# Substitutions in a minibinder against a WG repeat-containing protein

The target was a WG repeat-containing protein from Xanthomonadaceae.

Target sequence: MAGAADACHRRDTADFAVLEGCQQAAPGALSITAAALAQLNFNEDGLASLQAGDQYYYVRRDGRYLPVIDYDNGPDYFQEGLTRALVNGRLGYYDIQLQPAFSARFSWGWPFKNGTAEVCENCHPGKPDAGGHTAIVGGQHFRIDRLGRRLPEPR

Starting binder sequence: SEREVQKRILKKIIERFLLNYNEFSEKRKKENVIHIKSLMKKLGLPVSDFEEYLEKVINVIEKYNGEGTEEMYKEIAALVEELLKKVGLIQ

Predicted starting complex, target first:
């Protein structure tokens, strides 16, 4: 069985141009040649972004990449220095070097605000609402600090 | 085919963008308009129809004072379906 690879489309230009030498072999897995990397426009943080199929990615000059959460039809923003990614079914938080801030172990998580974030374990997407939004339902919800440590619930 | 993949991507981003226009950040609104128009142009699809329907969606949001009511989303969903049929992204 050979699945058709999704071509990468560069997001550093307005026209969604195909990036030759880049494709998604499987969800979350890119194959990127050195020639393809050389074509990208990396920002001042050393990042470029791509889309392949329904998946958004950040990419660094050395070819490291991260399959990030879709937010407003684009790669998730960095919030307080961290972006969200689902890797092997686990939601984690990653810095601009695309390194995990701590062990990626949640079902879902929300952006950091004021040094904390809400996360959940054993939660899943619910049914879409009339606007097409899919809420995360079920599971155990709690807050974490920037080291990924569970915080006590407010009284 | 590449063209069919691009049409599927375009359909999805148009749907999400228009249905949730009221909730997208201003930066992403600008990015989405540019990307949708560029991809439509690449596919030979009528950019002017997208522009017309975006304006209609904005007017619906204004009609409901930006309140995310079920009726507002139903009206927007109808406009999205009309646009997608008109430009050939659905039957």
């Amino acid at each position: 069985m050979a699945g058709a690879a999704d071509a990468c489309h560069r997001r550093d230009t307005a026209d969604f141009a195909v990036l030759e030498g880049c494709q998604q072999a499987a969800p979350g897995a890119l194959s990127i040649t050195a020639a393809a990397l050389a074509q990208l426009n990396f920002n001042e943080d050393g990042l470029a972004s791509l889309q392949a199929g329904d998946q958004y990615y950040y990419v660094r000059r050395d070819g490291r990449y991260l399959p990030v959460i879709d937010y407003d039809n684009g790669p998730d923003y960095f919030q307080e220095g961290l972006t969200r990614a689902l890797v092997n079914g686990r939601l984690g938080y990653y810095d601009i070097q695309l390194q995990p801030a701590f062990s990626a172990r949640f079902s879902w998580g929300w952006p950091f605000k004021n040094g904390t974030a809400e996360v959940c374990e054993n939660c899943h997407p619910g049914k879409p609402d009339a606007g097409g939004h899919t809420a995360i339902v079920g599971g155990q919800h709690f807050r974490i600090d920037r080291l990924g440590r569970r915080l006590p619930e407010p009284r | 085919s590449e063209r069919e993949v691009q049409k599927r991507i375009l359909k999805k981003i148009i749907e999400r963008f228009l249905l949730n226009y009221n909730e997208f950040s201003e930066k992403r609104k600008k990015e989405n308009v540019i990307h949708i128009k560029s991809l439509m142009k690449k596919l030979g699809l009528p950019v002017s129809d997208f522009e017309e329907y975006l304006e209609k969606v904005i007017n619906v949001i204004e009609k409901y004072n930006g309140e995310g009511t079920e009726e507002m989303y139903k009206e927007i969903a109808a406009l999205v379906e009309e646009l997608l049929k008109k430009v050939g992204l659905i039957q």

All structures and effects described here were computed, and none was confirmed by experiment.

## p.Arg16Gln/p.Phe24Tyr

With p.Arg16Gln/p.Phe24Tyr, predicted binding was essentially unchanged relative to the reference, the best design so far and initially the starting sequence. In binder helix 1, Arg16 had formed a salt bridge with target Asp70, whereas glutamine hydrogen-bonded to target Asn73. In the following loop, Tyr24 still lay against target Asp72 but exchanged packing on Asn73 for a hydrogen bond. Gains and losses may have cancelled, and neither substitution was kept.

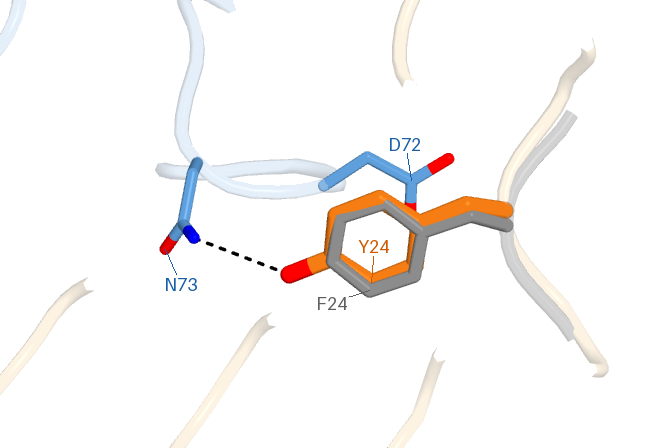
The p.Phe24Tyr site, with the old side chain in gray, the new in orange, and target Asp72 and Asn73 in blue. Here and below, any dashes link polar atoms that lie close in one sampled model; the text goes by what most predictions agree on, which may be fewer bonds.

## p.Lys12Tyr

Predicted affinity was compromised by p.Lys12Tyr. The helix 1 lysine had paired with target Asp54, while tyrosine only grazed target Asp70. The neutral ring probably offered too little to replace the salt bridge.

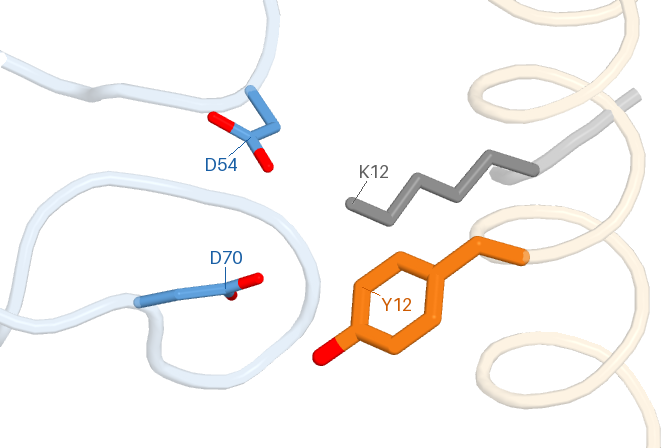
The p.Lys12Tyr site with target Asp54 and Asp70.

## p.Lys27Leu

Placed in the reference, p.Lys27Leu seemed inconsequential for predicted binding. Lys27, in helix 2, had no consistent partner, and leucine rested against target Tyr77. This added hydrophobic contact brought no evident benefit, and lysine stayed.

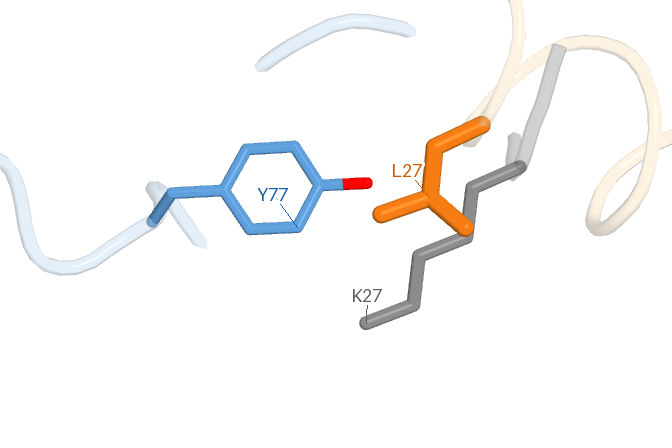
The p.Lys27Leu site with target Tyr77.

## p.Ile13Ser

With p.Ile13Ser, computed binding was weakened relative to the reference. The backbone at this helix 1 position kept its hydrogen bond to target Asn73, but serine lost isoleucine's packing against that residue. The larger nonpolar side chain apparently supplied a fit that the hydrogen bond alone could not.

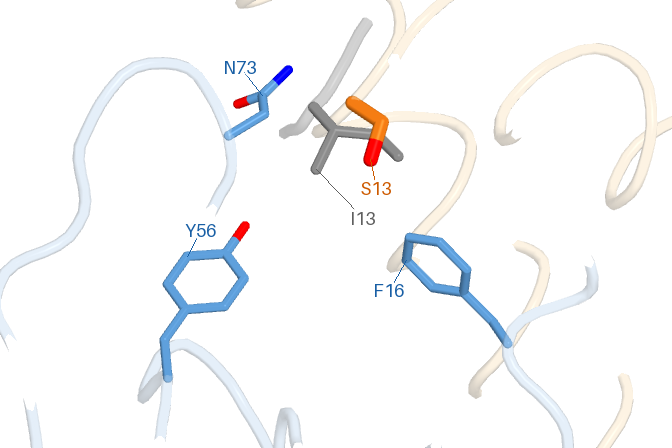
The p.Ile13Ser site with target Phe16, Tyr56 and Asn73.

## p.Leu19Phe/p.Lys27Arg

Expected affinity was largely unaltered by p.Leu19Phe/p.Lys27Arg. In helix 1, Leu19 had scarcely reached target Gly131, whereas phenylalanine covered both Ala130 and Gly131. Binder Arg27 also met target Tyr77. More contact again failed to yield an advantage, and the pair was not retained.

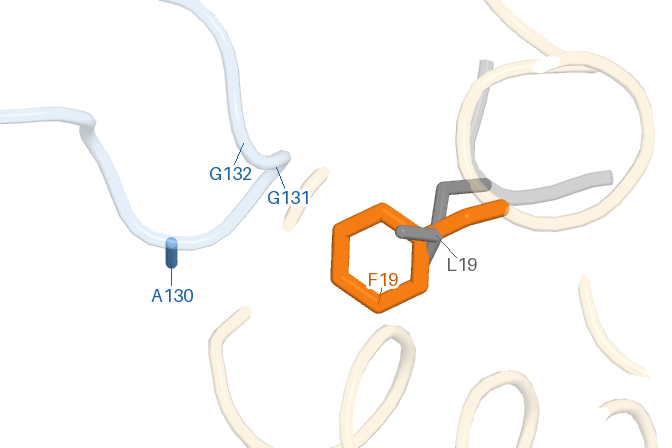
The p.Leu19Phe site with target Ala130, Gly131 and Gly132.

## p.Arg16Lys

In the reference, p.Arg16Lys appeared favorable to predicted binding. Lysine preserved both the salt bridge to target Asp70 and the packing against Asn73, while binder Asn20 ceased to pack against target His133. The compact ammonium group may have suited the site better than guanidinium, but the contacts did not explain the gain. This variant became the reference.

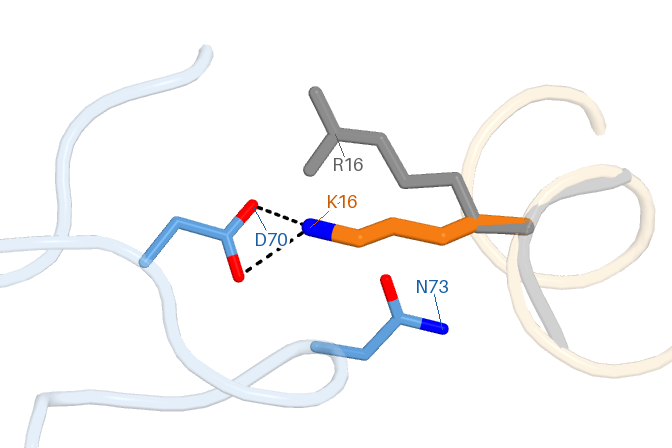
The p.Arg16Lys site with target Asp70 and Asn73.

## p.Gln6Leu/p.Ile9Glu

With p.Gln6Leu/p.Ile9Glu, modelled binding improved over the reference. Both positions lay in helix 1. Gln6 had leaned on target His9, whereas leucine met target Phe16. Ile9 had made only glancing contacts, but glutamate packed against that same phenylalanine and hydrogen-bonded to target Gln51. Further hydrogen bonds joined binder Glu2 to target His9 and binder His35 to target Arg11.

Covering an aromatic ring while engaging a polar neighbor plausibly helped, although neither substitution could be credited alone. Both joined Lys16 in the new reference.

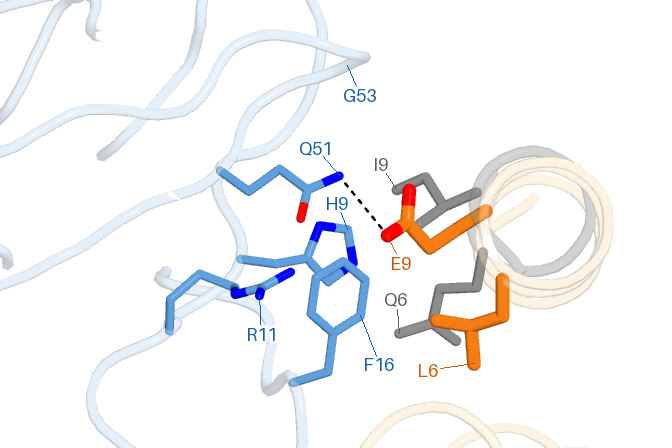
The p.Gln6Leu/p.Ile9Glu sites with target His9, Arg11, Phe16, Gln51 and Gly53.

## p.Lys16Leu

Predicted affinity was severely compromised by p.Lys16Leu. Leucine still touched target Asn73 but could not pair with Asp70, and binder Glu2 lost its contacts with target His9 and Val18. Glutamine had earlier given up the same salt bridge without a net penalty, albeit alongside another substitution. The cost may therefore have come partly from placing a nonpolar group beside a carboxylate.

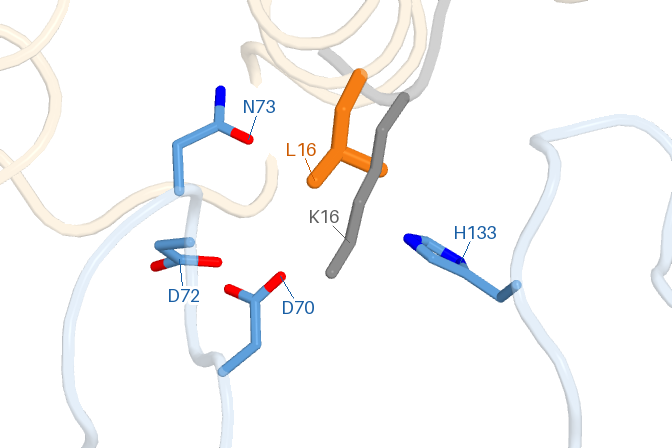
The p.Lys16Leu site with target Asp70, Asp72, Asn73 and His133.

## p.Ser38Gly

Introducing p.Ser38Gly seemed to matter little for computed binding. The helix 2 serine had hydrogen-bonded to the backbone of target Ala14, which glycine merely brushed. That bond appeared dispensable, though the reference kept serine.

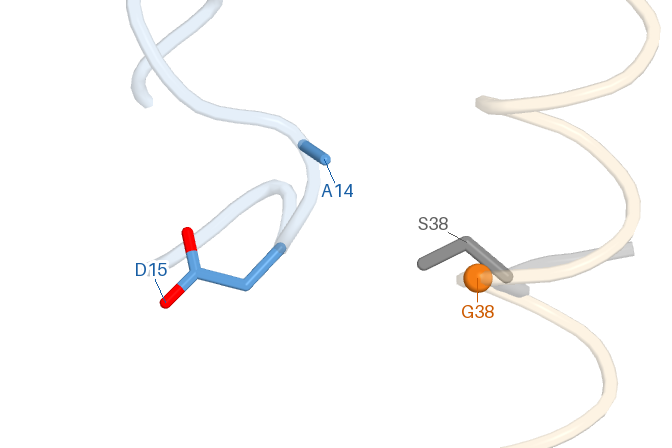
The p.Ser38Gly site with target Ala14 and Asp15.

## p.Phe24Tyr/p.Glu70Ala

With p.Phe24Tyr/p.Glu70Ala, predicted binding was weaker than in the reference. Tyr24 retained packing against target Asp72 but not Asn73, and binder Ser25 lost its backbone hydrogen bond to target Asp72. Binder position 70, in helix 4, hardly reached target Ala130 before or after. The disturbed loop was the likelier cause, but tyrosine had been tolerated in an earlier pairing and was never tested alone.

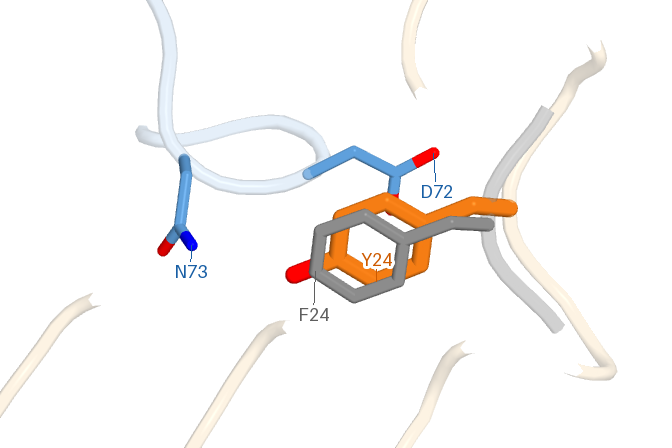
The p.Phe24Tyr site with target Asp72 and Asn73.

## p.Lys16Arg/p.Phe24Leu

Modelled affinity was reduced by p.Lys16Arg/p.Phe24Leu. Arginine maintained the bridge to target Asp70 and added a hydrogen bond to Asn73. Leucine, unlike phenylalanine, packed only against target Asp72, and the backbone bond from binder Ser25 disappeared again. Either substitution could have contributed, since arginine had already fared worse than lysine here.

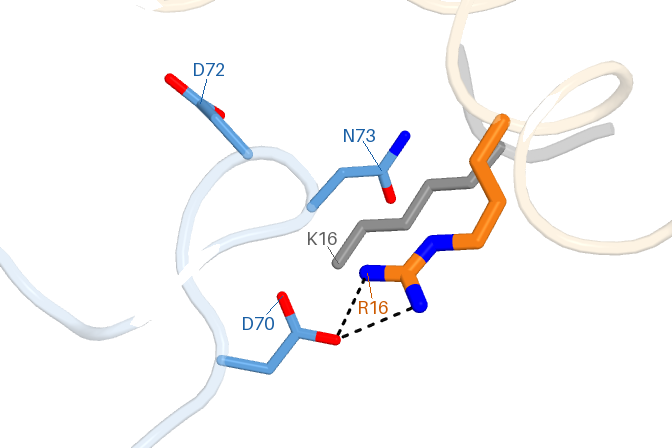
The p.Lys16Arg site with target Asp70, Asp72 and Asn73.

## p.Lys12Tyr/p.Phe24Asn

Placed in the reference, p.Lys12Tyr/p.Phe24Asn seemed unfavorable to predicted binding. Tyr12 lay against target Asp54 without the former salt bridge, while Asn24 hydrogen-bonded to target Asn73 but left Asp72. The binder shifted, bringing its Glu9 near the like-charged target Asp6. The result agreed with that of p.Lys12Tyr alone, although the movement and the second substitution obscured the cause.

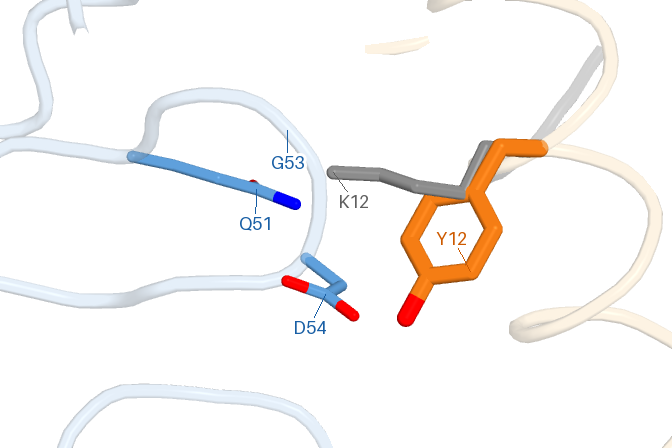
The p.Lys12Tyr site with target Gln51, Gly53 and Asp54, the old binder superimposed on the new pose.

## p.Lys12Arg/p.Asn32His

With p.Lys12Arg/p.Asn32His, computed binding fell far below that of the reference. Lys12 had paired with target Asp54, and Asn32 in helix 2 had hydrogen-bonded to target Asn73 and the Asp72 backbone. The variant could not be placed reliably on the target, so its contacts were unknown. Because arginine preserved the charge, a poor fit of histidine in place of the small amide was a plausible but untested explanation.

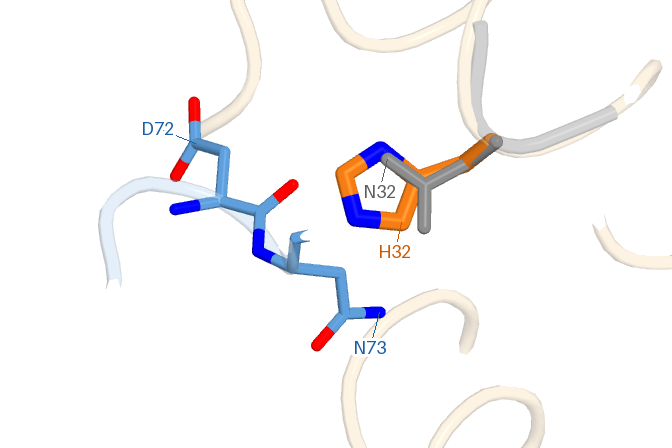
The p.Asn32His site with target Asp72 and Asn73, the variant superimposed on the earlier design's pose.

## p.Phe24Met

Expected affinity was compromised by p.Phe24Met. Methionine kept contact with target Asp72 but lost Asn73, and binder Ser25 again lost its backbone hydrogen bond. This single substitution suggested that hydrophobicity was not enough: the flat phenyl ring probably spanned both target residues and helped position the binder loop.

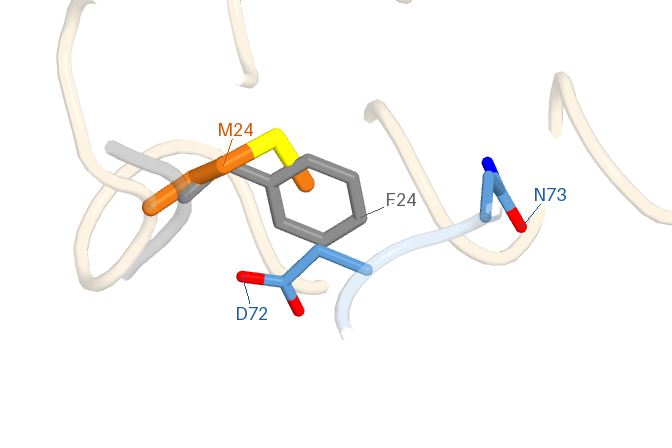
The p.Phe24Met site with target Asp72 and Asn73.

## p.Lys27Arg/p.Arg28Met

In the reference, p.Lys27Arg/p.Arg28Met appeared detrimental to modelled binding. Arg28 in helix 2 had hydrogen-bonded to target Tyr77 and to the backbones of Tyr71 and Pro75. Methionine retained some packing but none of these bonds. Binder Lys27 rested on target Tyr77 in this reference, whereas Arg27 only skimmed it. Loss of the hydrogen-bond donors at position 28 probably mattered more, though it was not isolated.

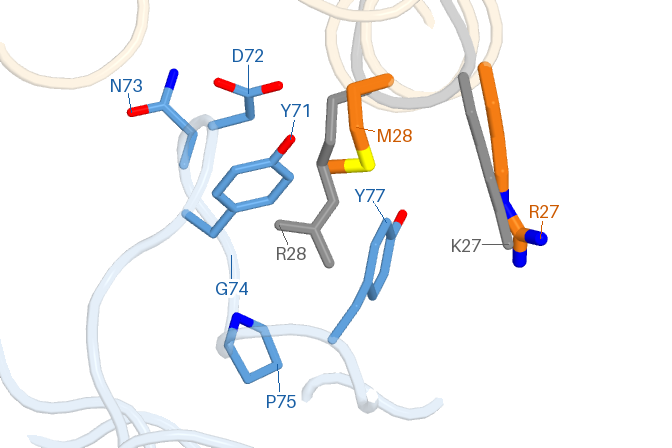
The p.Lys27Arg/p.Arg28Met sites with target Tyr71, Asp72, Gly74, Pro75 and Tyr77.

## p.Lys27Met/p.Glu31Leu

With p.Lys27Met/p.Glu31Leu, predicted binding was weakened relative to the reference. Both helix 2 residues had touched target Tyr77, Glu31 only lightly, and neither replacement held a lasting contact. Binder Arg28 also lost its hydrogen bond to that tyrosine. The charged pair may have helped organize this part of the interface.

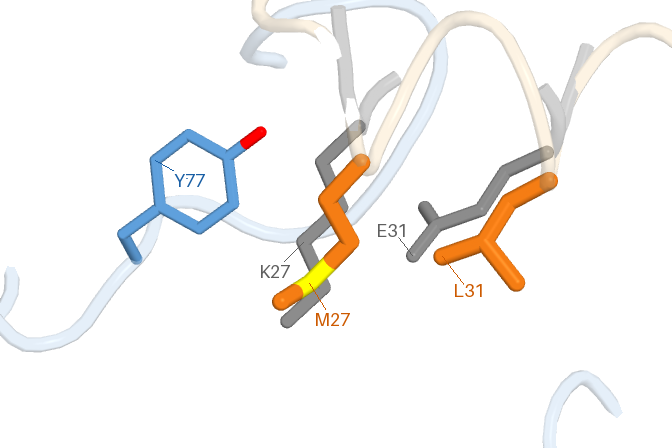
The p.Lys27Met/p.Glu31Leu sites with target Tyr77.

## p.Leu6Pro/p.Lys27Arg

Computed affinity was greatly diminished by p.Leu6Pro/p.Lys27Arg. Arg27 preserved the packing against target Tyr77, but Pro6 lost leucine's contact with target Phe16, and binder Glu2 disengaged from target His9 and Val18. Proline lacks the amide hydrogen used in helical bonding, so distortion near the start of helix 1 was the likelier cause.

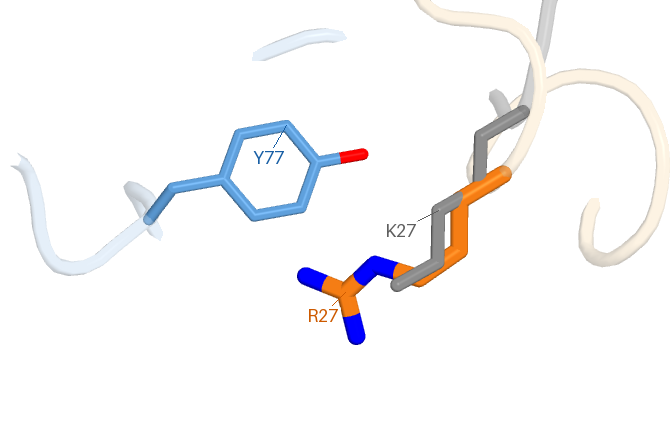
The p.Lys27Arg site with target Tyr77.

## The resulting design and the target's preferences

The best design overall was p.Gln6Leu/p.Ile9Glu/p.Arg16Lys, which had a confidently modelled interface and was predicted to bind far better than the starting sequence.

Final binder sequence: SEREVLKRELKKIIEKFLLNYNEFSEKRKKENVIHIKSLMKKLGLPVSDFEEYLEKVINVIEKYNGEGTEEMYKEIAALVEELLKKVGLIQ

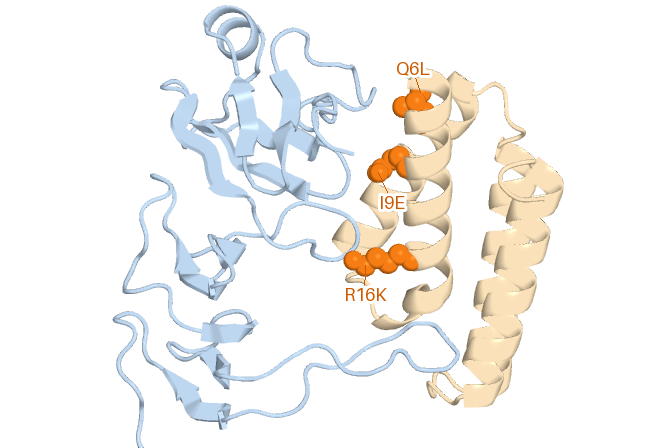
The whole final complex, with the target in pale blue, the binder in pale orange and the side chains that differ from the start as orange spheres.

The predictions favored a binder that gripped the target loop from Asp70 to Tyr77 through both shape and polar chemistry. Binder Ile13 supplied nonpolar bulk, Lys16 a positive charge and Phe24 an aromatic face. Binder Arg28 and Asn32 supplied hydrogen bonds to the loop's backbone, although both were tested only in paired substitutions. Beyond that loop, the favored arrangement set binder Lys12 against target Asp54 and binder Leu6 and Glu9 against target Phe16, with the glutamate also reaching target Gln51.

On the binder, the predictions disfavored tyrosine at 12, serine at 13, leucine at 16 and methionine at 24. Pairs containing Pro6, Met28 or His32 also fared poorly, as did making positions 27 and 31 nonpolar together. Extra packing from positions 19 and 27 offered no evident gain, and the Ser38 side chain mattered little.